# A helical minibinder for ribosomal protein S18-alanine N-acetyltransferase

The binder covers a stretch of β-sheet, a neighboring helix and a short loop on ribosomal protein S18-alanine N-acetyltransferase from Hyphomicrobiales. On this surface, glutamates and arginines lie among nonpolar side chains. All structures and binding outcomes here are computed, and none has been tested by experiment.

Target sequence: MTFWWFWAPPPVVEEATAEDLDRLAEIHARSFDGVWSSEELAALRAQTGVVILLARRANALGSRNPLGFVILRAVADEAEILTLAVDPRQRGRGIGVQLMRAAMSRLYAERTKMLFLEVDEANEPALRLYRGLGFRKVGERRGYYQAGDGGGGALVMRADLA

The starting design is a 65-residue minibinder with two helices joined by a loop: MKEELEKLLKEVKKSYKKQLKAAQKILKALDPDSEAYLKIRNAARDLTNAYEKFREKMKKLIAAL

This is the structural model for those sequences.
């Protein structure tokens, strides 16, 4: 199993098109209790500075369905990760890291200097992932508006790309 | 009515962009590791989120007319 993938290229990361959004909504529904519909993903994609990157199998003989996606929003020389979702059936394959590295590489090429994200302070797997990519805590957001979504604080983390 | 709502959306977009640009100018003058930087950056992010929510709701309303 794991041996054969050394002879095949890893998944590729590319920008999502409108035709991908239904399948991205399915991944989101499998990953989270709150569901972003295909229409909501389209609305996000239409925002100024927003890009959706997805991972899919490189080989044309396999499924073309996305394995995961990341949404980023760039404004001036800063950007933010709005969400990162990997199909739960595809976890353990480094897809989250691959998506984040592709997002960071794209943002660096576009002259973004700082990348921010918010993450639940209790989400240890995500914290480990982001720390491994060079993110560090720069603050917290205690959200009155976050009441009902875990009640605790979110960490604000930053990676310097330049 | 539709035309008036589209005009309102255009004016709100103009105001939002002006405010965002002012915040970005202040951020450029601050130390990125300072507490003031993070507070102003967070306020600018909140402004952007509020504007995008308003824009989405207005576009849906206009499309329904």
């Amino acid at each position: 199993m794991t041996f054969w993938w050394f002879w095949a290229p890893p998944p590729v990361v590319e920008e999502a098109t409108a035709e991908d959004l239904d399948r991205l909504a399915e991944i989101h529904a499998r990953s989270f209790d709150g569901v972003w519909s295909s229409e909501e993903l389209a609305a996000l994609r239409a925002q100024t500075g927003v890009v959706i990157l997805l991972a899919r199998r490189a080989n044309a003989l396999g499924s073309r369905n996305p394995l995961g996606f990341v949404i980023l929003r760039a404004v001036a020389d800063e950007a933010e990760i709005l969400t990162l979702a990997v199909d739960p059936r595809q976890r353990g394959r480094g897809i989250g890291v691959q998506l984040m590295r592709a997002a960071m590489s794209r943002l660096y090429a576009e002259r973004t200097k700082m990348l921010f994200l918010e993450v639940d302070e209790a989400n240890e797997p995500a914290l480990r992932l982001y720390r491994g990519l060079g993110f560090r805590k720069v603050g917290e957001r205690r959200g009155y508006y976050q009441a009902g979504d875990g009640g605790g604080g979110a960490l604000v983390m930053r990676a310097d790309l330049a | 009515m539709k035309e008036e709502l589209e005009k309102l959306l255009k004016e709100v977009k103009k105001s939002y962009k002006k405010q965002l640009k002012a915040a970005q100018k202040i951020l450029k003058a601050l130390d990125p590791d300072s507490e003031a930087y993070l507070k102003i950056r967070n306020a600018a992010r909140d402004l952007t989120n509020a504007y995008e929510k308003f824009r989405e709701k207005m576009k849906k309303l206009i499309a329904a007319l």

The binder's second helix makes most of the initial contacts. Each candidate carries one or more swaps in the binder and is compared with the running best, which at first is the starting design.

## 1. Position 45

With lysine in place of Arg45, predicted affinity is lower. In the binder's second helix, the arginine forms salt bridges with target Glu80 and Glu118 while lying near the like charges of target Arg73 and Arg141. Lysine keeps the bridges and is no longer close to Arg73, and binder Arg41 gains a bridge to target Glu78. These contacts do not explain the loss, though arginine's broad guanidinium group may fit the glutamates better.

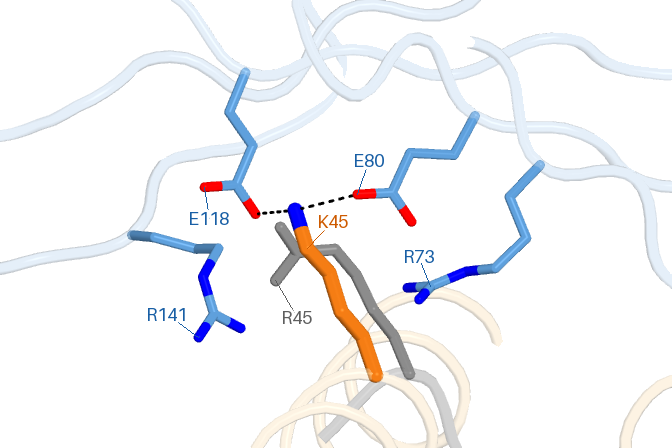
Lysine in place of Arg45 near target Arg73, Glu80, Glu118 and Arg141, with the old side chain in gray, the new one in orange and target residues in blue. Here and below, any dashes link polar atoms that lie close in one sampled model; the text follows the consensus of the predictions, so the two can differ.

## 2. Positions 33, 41, 56 and 60

Glutamate in place of Asp33, valine in place of Arg41, aspartate in place of Glu56 and serine in place of Lys60 lower predicted affinity sharply. No reliable complex emerges, so only the old contacts can be read. Asp33, in the binder's loop, pairs with target Arg136 and Arg158, while Arg41, Glu56 and Lys60 meet target Phe116, Ala43 and Glu39, respectively. Serine cannot replace the lysine's salt bridge, but any of the swaps could be responsible.

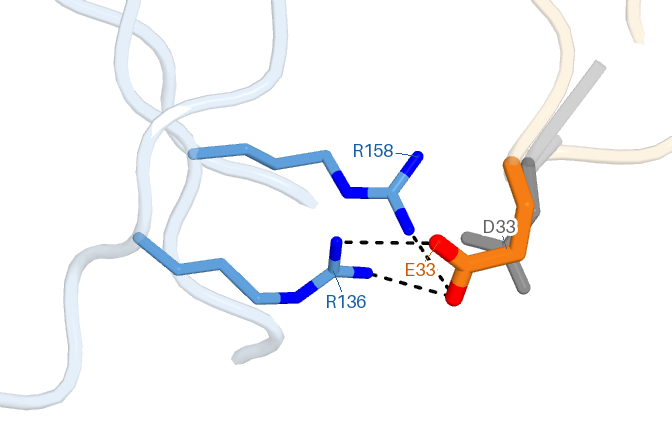
Glutamate in place of Asp33, with target Arg136 and Arg158.

## 3. Positions 20, 24, 38 and 60

This candidate has isoleucine in place of each of Leu20, Gln24 and Leu38, plus arginine in place of Lys60, and is predicted to bind far worse. Its placement on the target is uncertain. The original residues lie against target Val75, Ala76, Val138 and Glu39, in that order. Isoleucine branches close to the backbone, which may disturb helical packing even where it replaces another nonpolar residue.

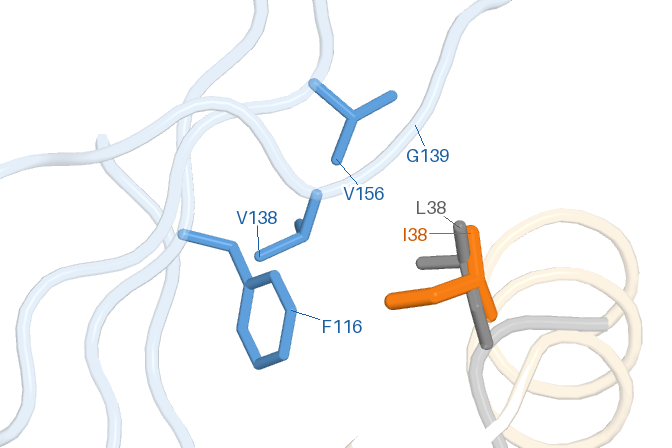
Isoleucine in place of Leu38, with target Phe116, Val138, Gly139 and Val156.

## 4. Positions 37 and 55

Predicted affinity falls steeply with leucine in place of Tyr37 and isoleucine in place of Arg55, and the modeled complex is unreliable. Tyr37 hydrogen-bonds to target Glu78 and rests against both it and target Met114, whereas Arg55 only grazes target Ala46. Losing the tyrosine's ring and hydroxyl is a plausible cause, though that swap is not tested alone.

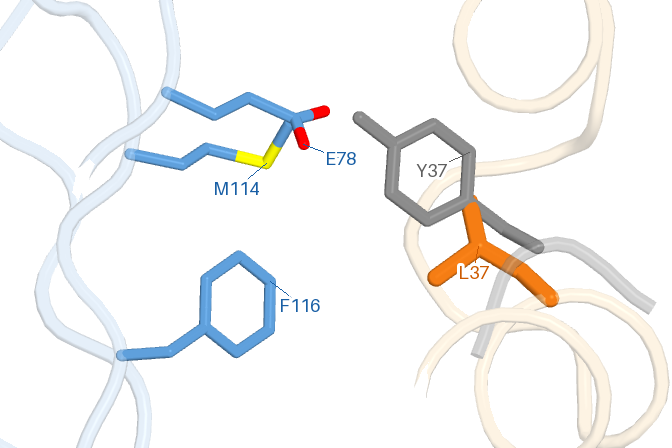
Leucine in place of Tyr37, with target Glu78, Met114 and Phe116.

## 5. Positions 1, 41, 48 and 58

Leucine in place of Met1, methionine in place of Arg41, arginine in place of Thr48 and isoleucine in place of Met58 are predicted to destabilize the complex greatly. No dependable binding mode is found. Neither original methionine has a lasting target contact. The other swaps remove the charge beside target Phe116 and put a positive one near target Arg73, and either might be costly.

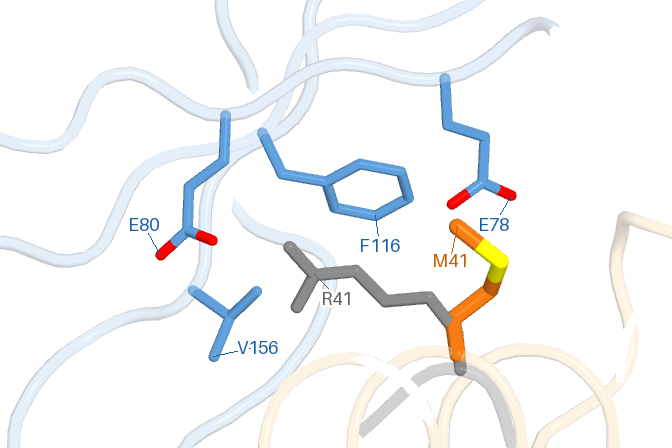
Methionine in place of Arg41, overlaid on the earlier design's pose, with target Glu78, Glu80, Phe116 and Val156.

## 6. Positions 41, 46, 52 and 56

With lysine in place of Arg41, glutamate in place of Asp46, glutamine in place of Glu52 and aspartate in place of Glu56, predicted affinity is much lower. The binder finds no convincing position. In the running best, Asp46 pairs with target Arg141, and the others lean on target Phe116, Gln47 and Ala43. Each swap is conservative, but together they alter reach or charge along much of the second helix.

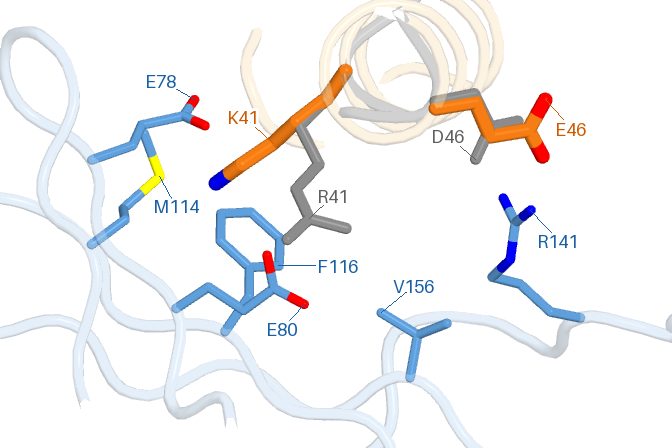
Lysine in place of Arg41 and glutamate in place of Asp46, overlaid on the earlier design's pose, with target Glu78, Glu80, Phe116 and Arg141.

## 7. Positions 45 and 52

The candidate with glutamate in place of Arg45 and histidine in place of Glu52 is predicted to bind much worse, without a trustworthy docked structure. The charge reversal would face target Glu80 and Glu118, so repulsion is a reasonable suspect. The change beside target Gln47, where Glu52 rests, may also contribute.

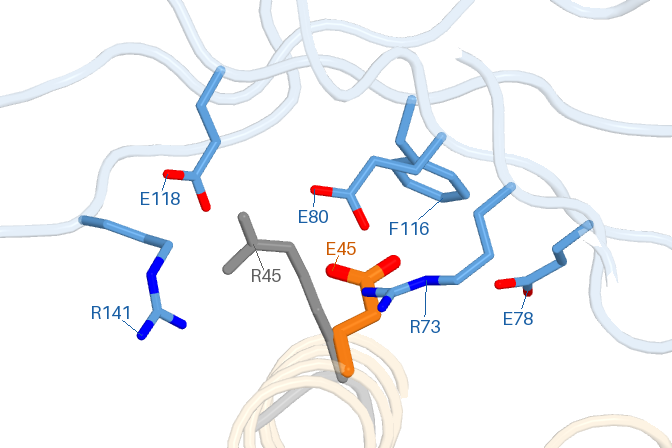
Glutamate in place of Arg45, overlaid on the earlier design's pose, with target Arg73, Glu80, Glu118 and Arg141.

## 8. Positions 33 and 55

Arginine in place of Asp33 and leucine in place of Arg55 bring a large fall in predicted affinity. The new contacts cannot be established, but a positive side chain would confront target Arg136 and Arg158, the aspartate's former partners. That seems more disruptive than altering the light contact with target Ala46, although the effects are not separated.

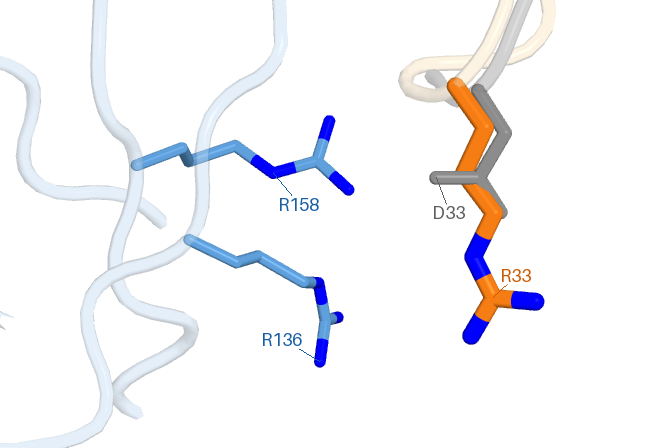
Arginine in place of Asp33, with target Arg136 and Arg158.

## 9. Position 48

With aspartate in place of Thr48 alone, predicted affinity is far lower and the binding mode is unresolved. The binder's threonine lightly brushes target Arg73, so an acid might seem a natural partner. Perhaps this spot becomes too enclosed on binding to accommodate a charge.

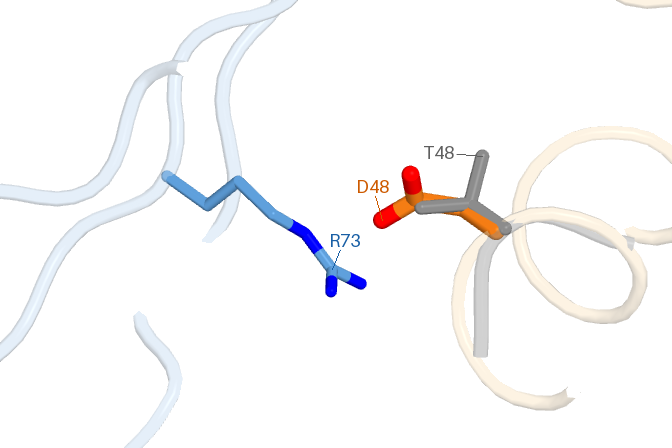
Aspartate in place of Thr48, overlaid on the earlier design's pose, with target Arg73.

## 10. Positions 24, 45, 52 and 55

Valine in place of Gln24, phenylalanine in place of Arg45, asparagine in place of Glu52 and tyrosine in place of Arg55 are predicted to destabilize the complex severely. No credible arrangement results. Phenylalanine cannot form salt bridges with target Glu80 and Glu118, and the other swaps alter residues beside target Ala76, Gln47 and Ala46, so the cause remains open.

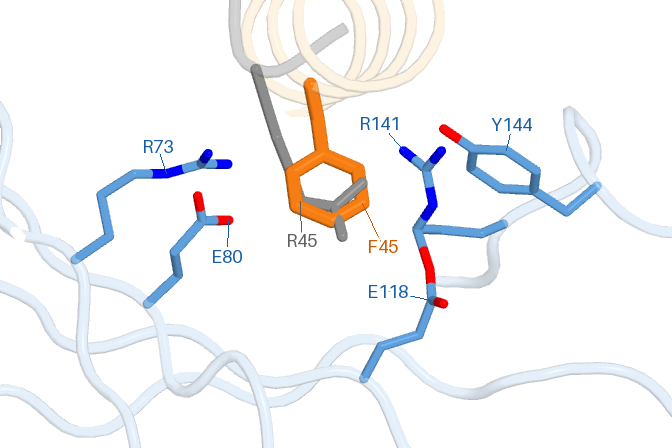
Phenylalanine in place of Arg45, with target Arg73, Glu80, Glu118 and Arg141.

## 11. Positions 27 and 55

With lysine in place of both Leu27 and Arg55, predicted affinity rises. Leu27, in the binder's first helix, scarcely reaches target Glu78, whereas lysine forms a salt bridge with it. Position 55 trades a glancing contact with target Ala46 for one with target Thr48. The bridge is an appealing explanation, but the swaps arrive together. Both carry forward in the new running best.

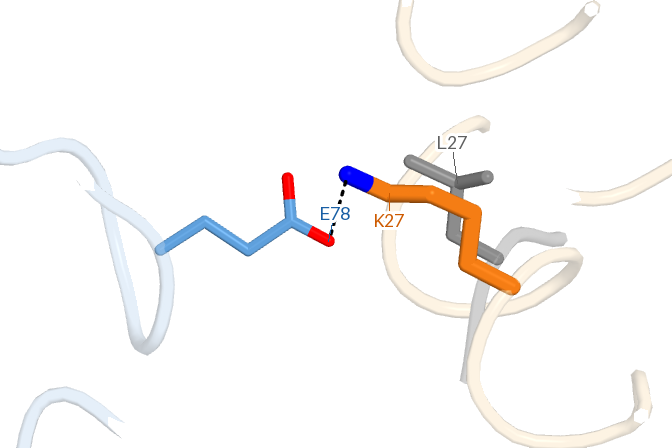
Lysine in place of Leu27, with target Glu78.

## 12. Positions 24 and 32

Methionine in place of Gln24 and phenylalanine in place of Pro32 give much lower predicted affinity. Methionine settles against target Val75. Phenylalanine keeps the proline's contact with target Met114 and backbone hydrogen bond to target Arg158, and also leans on that arginine. Farther away, binder Lys60 loses its bridge to target Glu39. Removing proline's constraint on the loop might shift the binder, but the local contacts do not account for the fall.

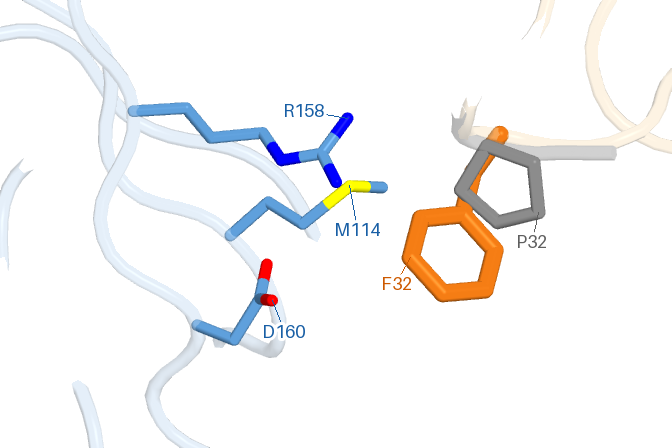
Phenylalanine in place of Pro32, with target Met114, Arg158 and Asp160.

## 13. Positions 5 and 55

Predicted affinity is essentially unchanged with isoleucine in place of Leu5 and arginine in place of Lys55. Position 5 has no persistent target contact either way, and position 55 moves from skimming target Thr48 to skimming target Ala43 and Gln47. Either basic residue seems acceptable there, which hints that Lys27 matters more in candidate 11. Neither swap is kept.

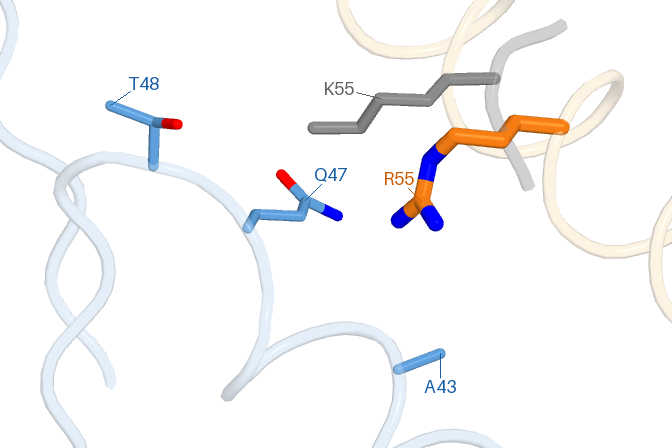
Arginine in place of Lys55, with target Ala43, Gln47 and Thr48.

## 14. Position 38

With asparagine in place of Leu38, the binder is predicted to bind worse. Leucine sits firmly against target Val138, while asparagine makes only faint contacts with target Val138, Gly139, Glu140 and Val156. A shorter, polar side chain probably covers this nonpolar patch less well.

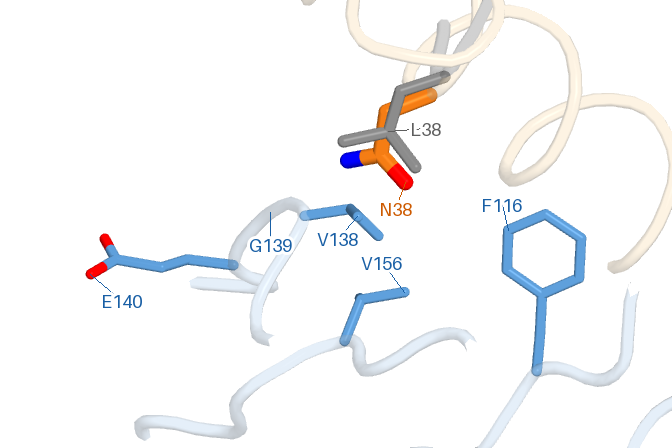
Asparagine in place of Leu38, with target Val138, Gly139, Glu140 and Val156.

## 15. Positions 27 and 38

Glutamate in place of both Lys27 and Leu38 makes predicted affinity plunge, leaving no reliable model of the complex. One acid would face target Glu78, the lysine's former partner, and the other would sit against nonpolar target Val138. Both look unfavorable, and their shares are unknown.

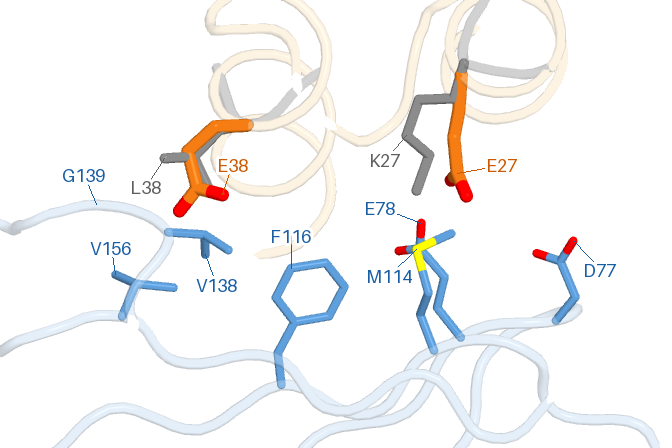
Glutamate in place of Lys27 and Leu38, overlaid on the earlier design's pose, with target Glu78, Phe116, Val138 and Val156.

## 16. Position 48

Isoleucine in place of Thr48 is predicted to stabilize the complex. In the running best, the binder's threonine rests on target Arg73, and isoleucine keeps that contact while reaching target Val75 too. Given the aspartate result, this site appears to favor nonpolar packing, presumably against the valine and the arginine's hydrocarbon stem. Ile48 joins the running best.

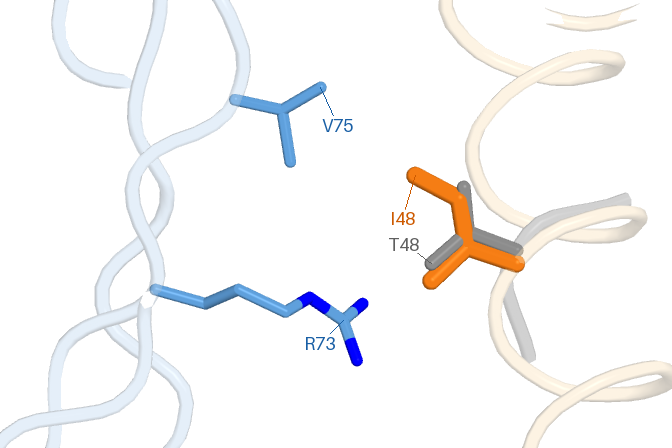
Isoleucine in place of Thr48, with target Arg73 and Val75.

## 17. Positions 27, 38, 45 and 52

With leucine in place of Lys27, valine in place of Leu38, methionine in place of Arg45 and glutamine in place of Glu52, predicted affinity is far lower. Valine and glutamine retain the contacts with target Val138 and Gln47. Position 27 loses its bridge to target Glu78, and methionine touches target Glu80 without bridging to it or to Glu118. Binder Arg41 switches its own bridge from Glu118 to Glu78. Weaker charge pairing across the sheet is a likely contributor.

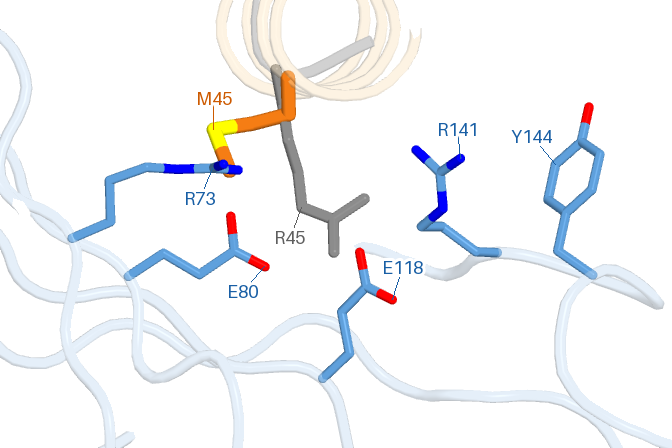
Methionine in place of Arg45, with target Arg73, Glu80, Glu118 and Arg141.

## 18. Positions 7, 40, 42 and 56

Predicted affinity is higher with arginine in place of Lys7, valine in place of Ile40, phenylalanine in place of Asn42 and tyrosine in place of Glu56. Positions 7 and 40 make no sustained target contact. Where the asparagine only grazes target Arg141, phenylalanine lies against both it and target Val156. Tyrosine turns a marginal contact with target Ala43 into packing against Glu39, Ala43 and Ala46 on the target's helix, and hydrogen-bonds to Glu39.

Binder Leu38 also gains contact with target Phe116. Binder Arg41 leaves target Glu80, Glu118 and Arg141 to pair with target Glu78 and hydrogen-bond to the backbone of target Ala79. The rings plausibly fill underused space, but no swap can be credited individually. All four enter the running best.

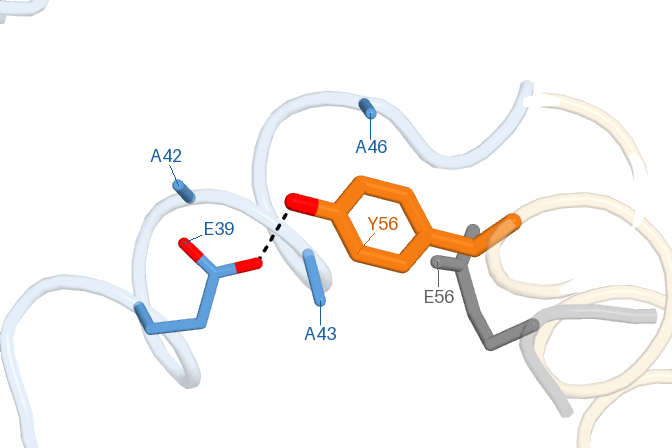
Tyrosine in place of Glu56, with target Glu39, Ala42, Ala43 and Ala46.

## 19. Positions 28, 41, 45 and 46

Glutamate in place of Lys28, valine in place of Arg41, leucine in place of Arg45 and glycine in place of Asp46 send predicted affinity far down. Positions 28 and 46 have no regular target contact before or after, though glycine may weaken the helix. Valine touches target Glu78 and Phe116 but loses the arginine's polar bonds, and leucine merely brushes target Glu80. Binder Tyr37 and Phe42 also stop packing against target Glu78 and Arg141, respectively. The lost salt bridges may explain much of the fall, and the running best stands.

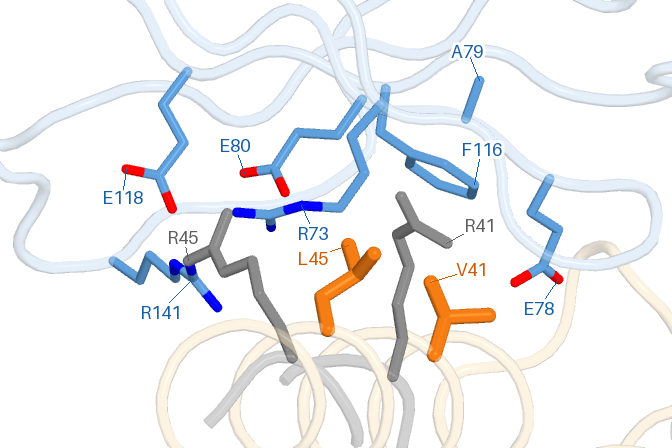
Leucine in place of Arg45 and valine in place of Arg41, with target Glu78, Ala79, Glu80, Phe116 and Glu118.

## The resulting design

Candidate 18 is the best overall, with a confidently modeled interface and far higher predicted affinity than the start. It carries Arg7, Lys27, Val40, Phe42, Ile48, Lys55 and Tyr56.

Its sequence: MKEELERLLKEVKKSYKKQLKAAQKIKKALDPDSEAYLKVRFAARDLINAYEKFKYKMKKLIAAL

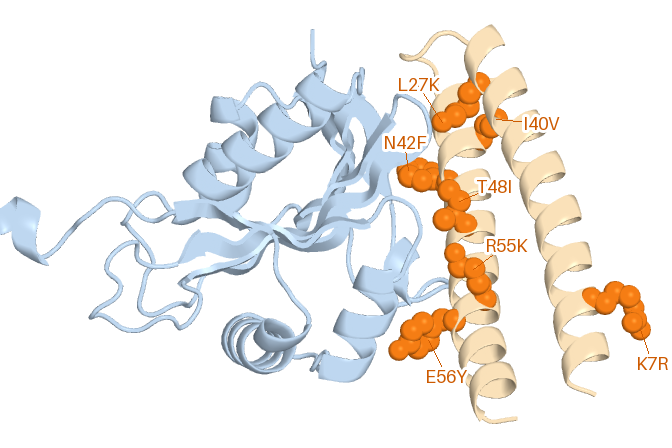
The final complex, with the target in pale blue, the binder in pale orange and the side chains that differ from the start as orange spheres.

## What this target wants

The predictions favor positive side chains facing the sheet's glutamates. Binder Lys27 and Arg41 pair with target Glu78, which also accepts a hydrogen bond from binder Tyr37. Binder Arg45 pairs with target Glu80 and Glu118, and even lysine is predicted to serve less well there. Toward the ends of the interface, binder Asp33 meets target Arg136 and Arg158, binder Pro32 rests on target Met114, and binder Lys60 meets target Glu39.

Among these charges, the models favor nonpolar packing: binder Leu38 on target Phe116 and Val138, and binder Ile48 on target Arg73 and Val75. The best design also places Phe42 on target Arg141 and Val156, and Tyr56 along the target's helix. Single swaps support the preferences at binder positions 38, 45 and 48, while the rest depend on contacts and combined swaps.

The predictions argue against a polar residue at binder position 38, a charge at 48, and removing or reversing the paired charges. They also caution against stacking conservative swaps along the interface, since similar chemistry need not give the same fit.